Nanobody replacements against a CesT family chaperone

The target is a CesT family type III secretion system chaperone from Erwiniaceae.

Target sequence: MAASNALKNLLMPLLQAPGEAAPALEDSDSYTLSLSQDLLLELSETPQEFLTVSCLLDIPQERYDEWETLAILLQSNLLGMEHPPIITGLLIEQKKVILWTRQPFVVMDTQSMKVLVERFARQAEHVQAWLLESVETESVEE

Starting nanobody, numbered sequentially along the chain: EVQLVESGGGLVQAGGSLRLSCVASGIIESFDTVAWYRQPPGNERDWVATILFRATFYADSVKGRFTVSRDNAKNTLYLQMNSLEPEDTATYYCWDGDDNIWGQGTLVTVSS

Predicted complex (target, then binder):
Amino acid sequence: MAASNALKNLLMPLLQAPGEAAPALEDSDSYTLSLSQDLLLELSETPQEFLTVSCLLDIPQERYDEWETLAILLQSNLLGMEHPPIITGLLIEQKKVILWTRQPFVVMDTQSMKVLVERFARQAEHVQAWLLESVETESVEE
Amino acid sequence: EVQLVESGGGLVQAGGSLRLSCVASGIIESFDTVAWYRQPPGNERDWVATILFRATFYADSVKGRFTVSRDNAKNTLYLQMNSLEPEDTATYYCWDGDDNIWGQGTLVTVSS
Repeated sequence: MAASNALKNLLMPLLQAPGEAAPALEDSDSYTLSLSQDLLLELSETPQEFLTVSCLLDIPQERYDEWETLAILLQSNLLGMEHPPIITGLLIEQKKVILWTRQPFVVMDTQSMKVLVERFARQAEHVQAWLLESVETESVEE
Repeated sequence: EVQLVESGGGLVQAGGSLRLSCVASGIIESFDTVAWYRQPPGNERDWVATILFRATFYADSVKGRFTVSRDNAKNTLYLQMNSLEPEDTATYYCWDGDDNIWGQGTLVTVSS
């Protein structure tokens, strides 16, 4: 089965009130949730059998040009990361920061997905807000 | 014991706007999964939108026209409805997914 219902089936219990008809969702390899600051959280089955949660963040040119900013982003990927890890990447051609995490569907249930989405969304909004801060404000800190 | 009370329904002409409120009474420490549903006259209850913590998800029929939001200080869930159509006529309910509690509903009537 190419496009499985695994993602939809994992998401549906978070949307469907007990005793009600299932929300009308099209079968899809991905679903998008809205966050603040015009951020979009993508839940996708990519690669097959894996849940991937991702979010593209804007990075102002001034921040992109600052070595210290990029160093801090790299430090977020260190071994002390909380599990499941949320990886920070840089899309050089698009000049975007990407946050992403990936878990096999076989180890996920609705509760763990809810916890992961909540944690991911909080971190995406925090990092986006931090990236949009003025460089002058941050240069005061060591 | 938590109770949900919707308000803000009424009669509005097509193309108009309304803002619905859902106020949670009692002490709520978790209001992480909340949603709006609607029941058109003579029909089953349909899902409208969900807030999962800080992420929102919308039914296709309302995407771009409706916006859910939350004021945690007031334990209040909002539904901003713009560009209303007669097909949006329904009783609107809020649902607390953490406690599986429904409000009593507020009627929205959209005249053509």

All structures here, and every gain, loss or tie in binding, are computed rather than measured.

The first mutant changes binder glycine 97 to histidine in CDR3, where the glycine has no lasting target contact. Does predicted binding drop?

Result: No, it climbs sharply, and this mutant becomes the template for further replacements. His97 rests against target Leu14 and hydrogen bonds to the backbone of target Pro13, probably filling space that glycine leaves empty.

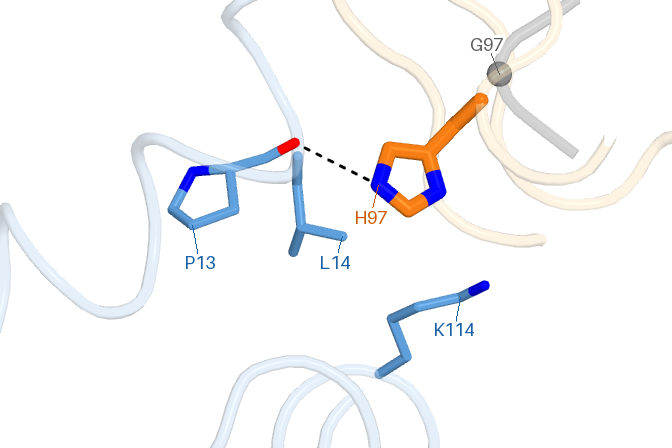
Glycine 97 to histidine near target Pro13, Leu14 and Lys114, with the old residue gray, the new orange and the target blue. Here and below, any dashes link polar atoms that lie close in one sampled model; some don't hold up in repeat predictions, and the text doesn't count them.

Would phenylalanine 57 to isoleucine in CDR2, with aspartate 99 to asparagine in CDR3, give a better binder? Phe57 touches target Leu15, Leu25, Tyr31 and Leu33, while Asp99 has no stable partner.

Result: Yes, a better predicted binder, and both replacements enter the template. Ile57 keeps those contacts except Leu15, and Asn99 makes none. Isoleucine may fit this hydrophobic patch more comfortably, but neither replacement is tested alone.

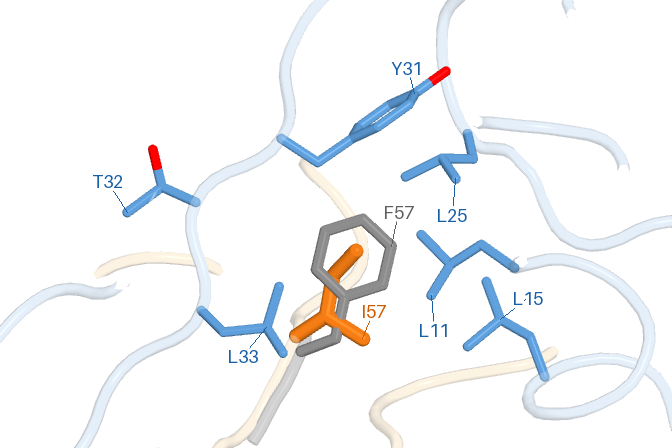
Phenylalanine 57 to isoleucine among target Leu15, Leu25, Tyr31 and Leu33.

In CDR3, Trp95 lies against target Gln16, Ala17 and Pro18. Is binding better after tryptophan 95 to leucine, or not?

Result: Not. It is predicted to be far worse, so tryptophan stays. Leu95 only grazes Ala17, and binder Tyr37 loses its hydrogen bonds to the target backbone at Leu15 and Ala17. The broad ring likely holds this stretch in place.

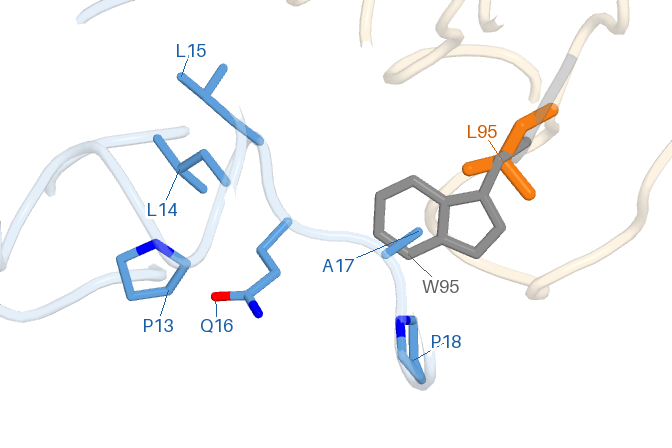
Tryptophan 95 to leucine beside target Gln16, Ala17 and Pro18.

Judge a mutant combining isoleucine 28 to aspartate, glutamate 29 to isoleucine, leucine 52 to isoleucine and phenylalanine 53 to glycine. The CDR1 pair, 28 and 29, makes no steady contact. In CDR2, Leu52 touches target Leu14, and Phe53 touches target Glu118 and Arg122. Does binding drop?

Result: No, predicted binding climbs, and all four are kept. Ile52 adds target Lys114, Gly53 merely brushes Glu118, and the CDR1 pair stays unengaged. Binder Arg54 settles against target Ala121 and Arg122, while binder Thr33 loses its hydrogen bond to Lys114. Removing the ring may make room for Arg54, though the credit cannot be assigned.

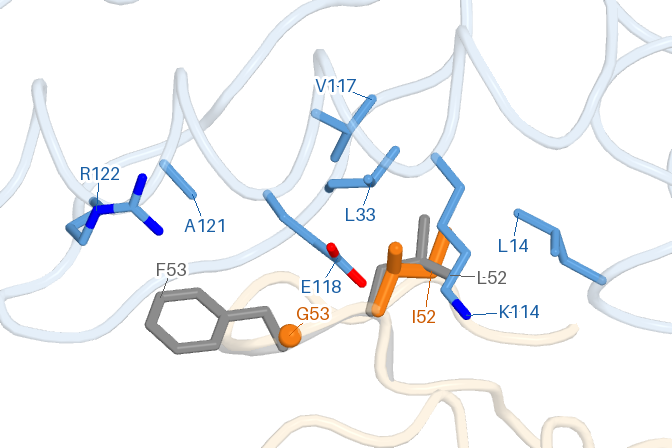
Leucine 52 to isoleucine and phenylalanine 53 to glycine near target Leu14, Lys114, Glu118 and Arg122.

Would threonine 50 to lysine, isoleucine 52 to phenylalanine, arginine 54 to isoleucine and alanine 55 to serine together improve the binder? These CDR2 residues touch, respectively, target Leu15; Leu14 and Lys114; Ala121, Arg122 and Glu125; and Leu33.

Result: No, the predicted binder is far worse, and the template stands. Packing at these positions persists and even spreads, but the salt bridges from binder Arg54 to target Glu125 and binder Arg45 to target Glu20 disappear. Those losses, or a charged lysine against hydrophobic Leu15, could contribute.

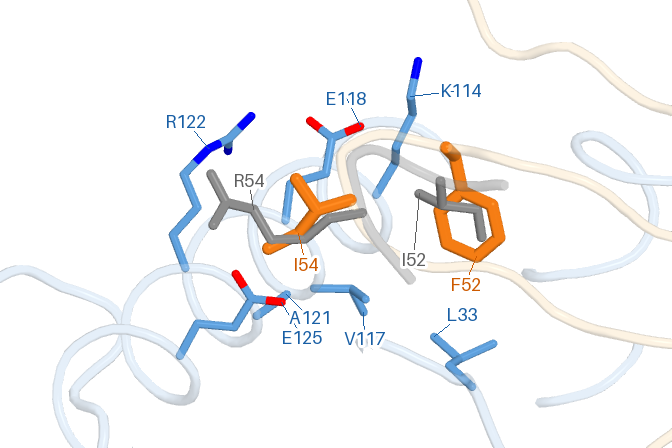
Arginine 54 to isoleucine and isoleucine 52 to phenylalanine near target Leu33, Lys114, Arg122 and Glu125.

Thr56 in CDR2 forms a backbone-to-backbone hydrogen bond with Ser34 on a target strand. Is binding better after threonine 56 to phenylalanine?

Result: No, it is computed to be worse, and threonine stays. Phe56 keeps the bond and adds packing on Ser34, so the contacts do not explain the loss. Threonine's preference for an extended backbone may matter.

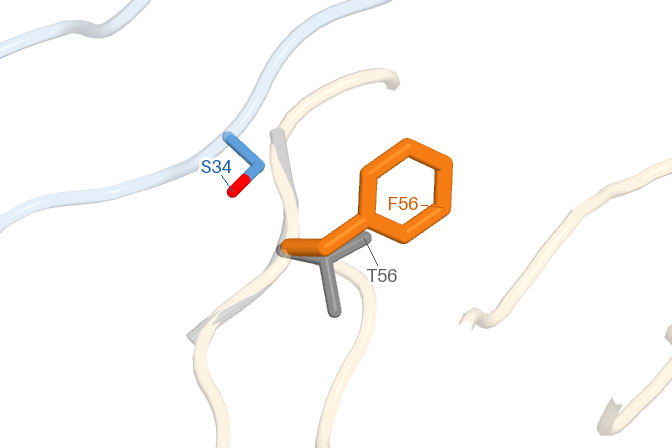
Threonine 56 to phenylalanine beside target Ser34.

Asp98 in CDR3 forms a salt bridge with target Lys114. Judge aspartate 98 to asparagine: does binding drop?

Result: No, predicted binding holds about steady, and the template is unchanged. Neutral Asn98 scarcely reaches Lys114, suggesting that the bridge contributes little.

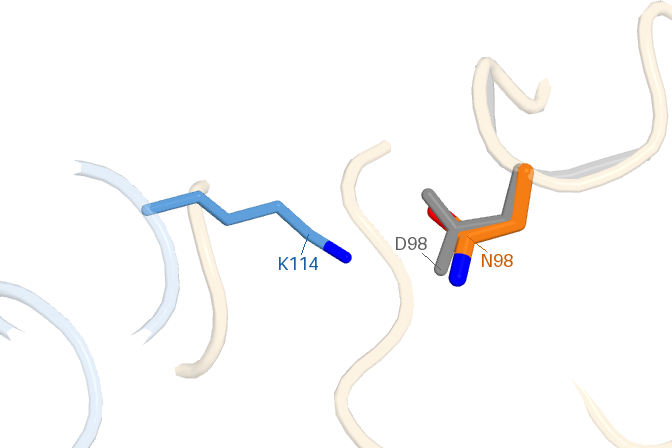
Aspartate 98 to asparagine beside target Lys114.

Binder Ile52 sits against target Leu14 and Lys114. Would isoleucine 52 to histidine give a better binder?

Result: No, a worse one by prediction, so it is dropped. His52 still touches Lys114 and hydrogen bonds to its backbone, but loses Leu14. The polar bond seems a poor trade for hydrophobic fit.

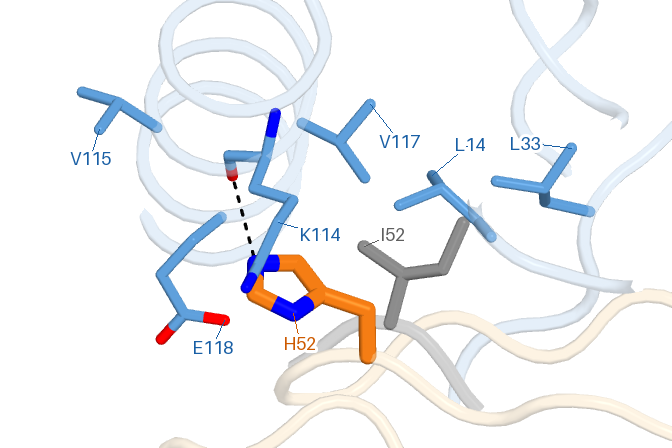
Isoleucine 52 to histidine near target Leu14, Lys114 and Val117.

Now pair isoleucine 52 to proline with aspartate 98 to asparagine. Both original residues contact target Lys114, and Ile52 also meets target Leu14. Is binding better, or not?

Result: Not. Modelled binding is worse, and neither is kept. Pro52 retains both contacts, Asn98 gives up the salt bridge, and binder Arg54 shifts its packing from target Glu125 to Glu118. Since Asn98 alone is neutral, proline is the likely cause, perhaps by constraining CDR2.

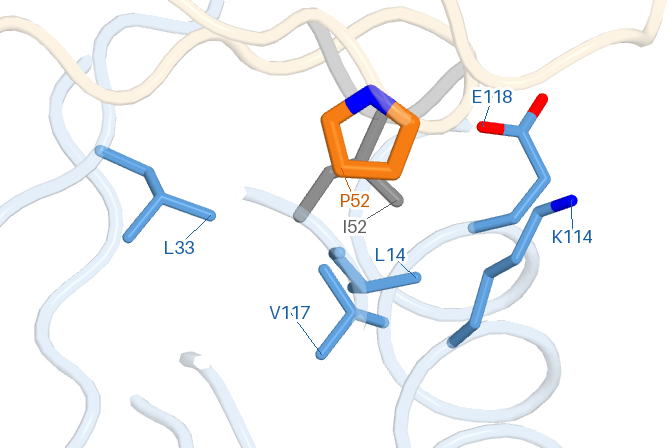
Isoleucine 52 to proline near target Leu14, Lys114 and Glu118.

Judge isoleucine 52 to leucine with isoleucine 57 to threonine. In the template, Ile52 touches target Leu14 and Lys114, and Ile57 touches target Tyr31 and Leu33. Does binding drop?

Result: Yes, predicted binding drops steeply, and both isoleucines stay. Leu52 adds target Val117, whereas Thr57 keeps only Leu33. Earlier templates tolerate Leu52, so suspicion falls on the smaller, polar threonine, although it is not tested separately.

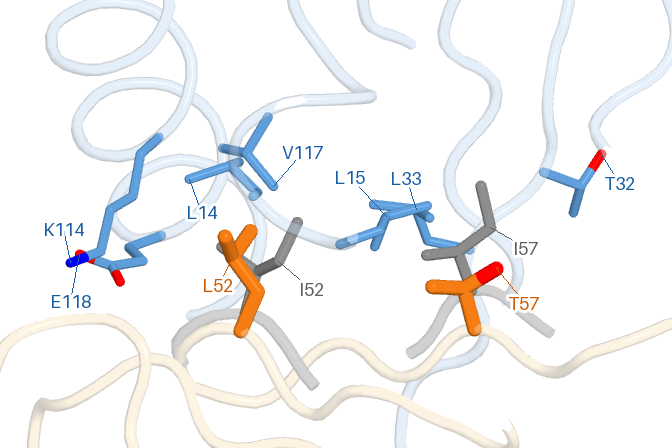
Isoleucine 52 to leucine and isoleucine 57 to threonine near target Leu14, Leu33, Lys114 and Val117.

Binder Asn99 has no regular contact with the target. Would asparagine 99 to glutamate give a better binder?

Result: No, a roughly equivalent predicted binder, so asparagine remains. Glu99 finds no partner either, which probably explains why the charge matters little.

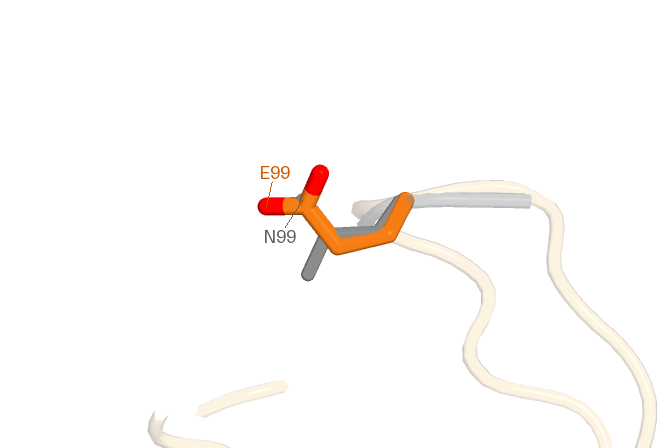
Asparagine 99 to glutamate, with no target residue near enough to draw.

In CDR2, Gly53 lightly touches target Glu118, and Tyr58 grazes target Ser34. Is binding better after glycine 53 to proline plus tyrosine 58 to proline?

Result: No, it is predicted to be worse, and the template stands. Pro53 packs against Glu118, but Pro58 makes no lasting contact. Binder Ile52 and Arg54 lose their packing on target Lys114 and Glu125, respectively. Either proline might distort the backbone.

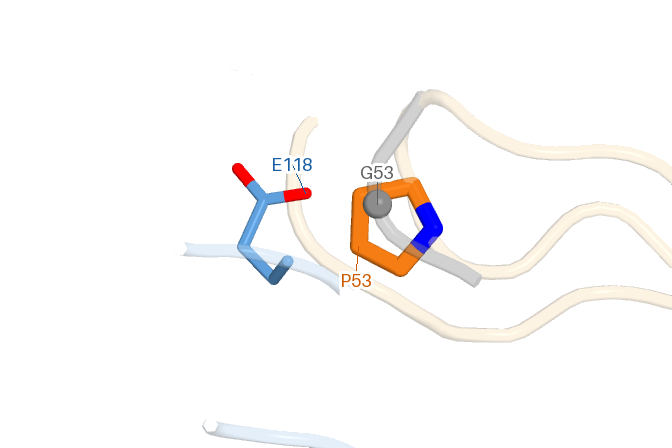
Glycine 53 to proline beside target Glu118.

Consider threonine 56 to tyrosine, where the binder's backbone pairs with target Ser34. Does binding drop?

Result: Yes, computed binding drops, so threonine is retained. Tyr56 preserves the pairing and leans on target Ser34 and Leu35, while binder Ile52 loses target Lys114. Both aromatics fare worse despite added packing, suggesting that compact, branched threonine better suits this strand pairing.

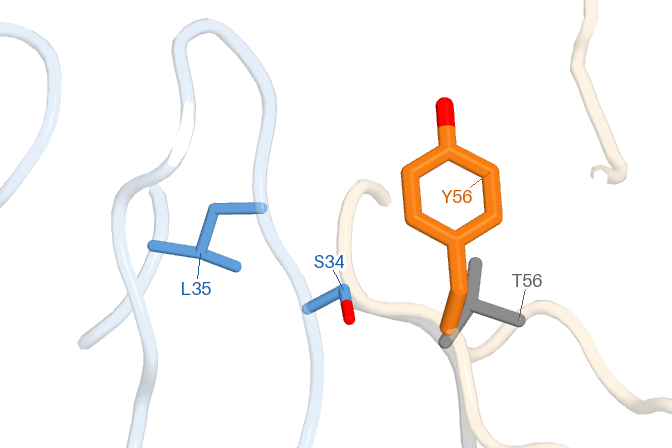
Threonine 56 to tyrosine beside target Ser34 and Leu35.

In the current template, His97 rests on target Leu14 without its earlier hydrogen bond. Would histidine 97 to arginine improve the binder?

Result: No, the prediction is about equal, and histidine stays. Arg97 covers Leu14 and bonds to the backbone of target Pro13, but binder Ile52 and Asp98 lose their interactions with target Lys114. The gain and losses may cancel.

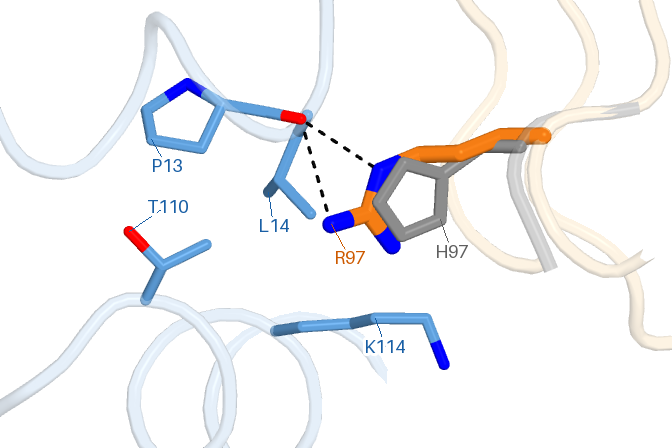
Histidine 97 to arginine near target Pro13, Leu14 and Lys114.

Thr33 in CDR1 also touches target Leu14. Is binding better after threonine 33 to alanine, or not?

Result: Not better; predicted binding is essentially unchanged, and threonine stays. Ala33 only skims target Leu14 and Lys114. Binder Thr50 picks up Leu14 and binder Arg54 gains a salt bridge and hydrogen bond with target Glu118, possibly compensating.

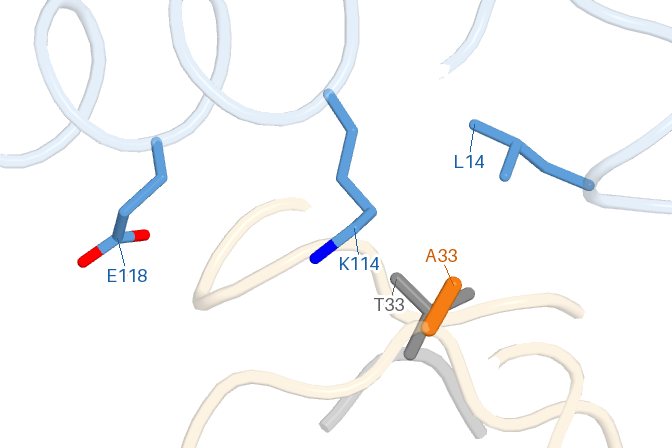
Threonine 33 to alanine near target Leu14, Lys114 and Glu118.

The best design carries Asp28, Ile29, Ile52, Gly53, Ile57, His97 and Asn99. It is predicted to bind far better than the starting nanobody, with a confidently modelled interface.

Final sequence: EVQLVESGGGLVQAGGSLRLSCVASGIDISFDTVAWYRQPPGNERDWVATIIGRATIYADSVKGRFTVSRDNAKNTLYLQMNSLEPEDTATYYCWDHDNNIWGQGTLVTVSS

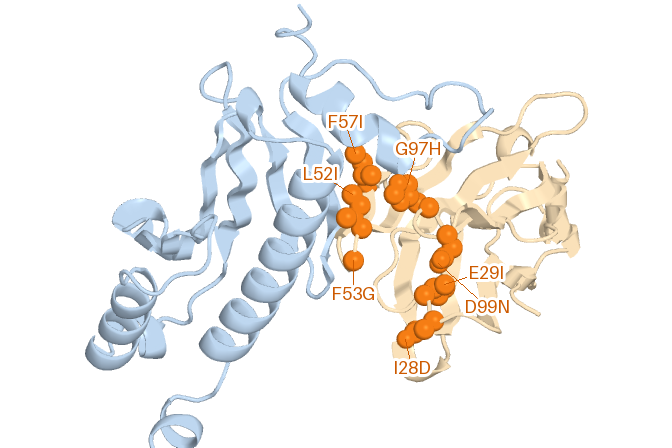
The final complex, with the target pale blue, the binder pale orange and side chains that differ from the start as orange spheres.

The predictions favor broad coverage of the target from Leu14 to Glu20. On the binder, that means a large ring at 95 and histidine or arginine rather than glycine at 97, supported by framework Tyr37, Trp47, Trp102 and the Arg45 salt bridge. In CDR2 they favor hydrophobic isoleucines at 52 and 57, threonine at 56, and glycine at 53 beside an Arg54 that reaches target Glu125, although the evidence at 53, 54 and 57 comes from combined replacements. Binder positions 33, 98 and 99 tolerate the changes tried. The predictions argue against shrinking Trp95, placing aromatics at 56, putting polar side chains at 52 or 57, and introducing prolines into CDR2.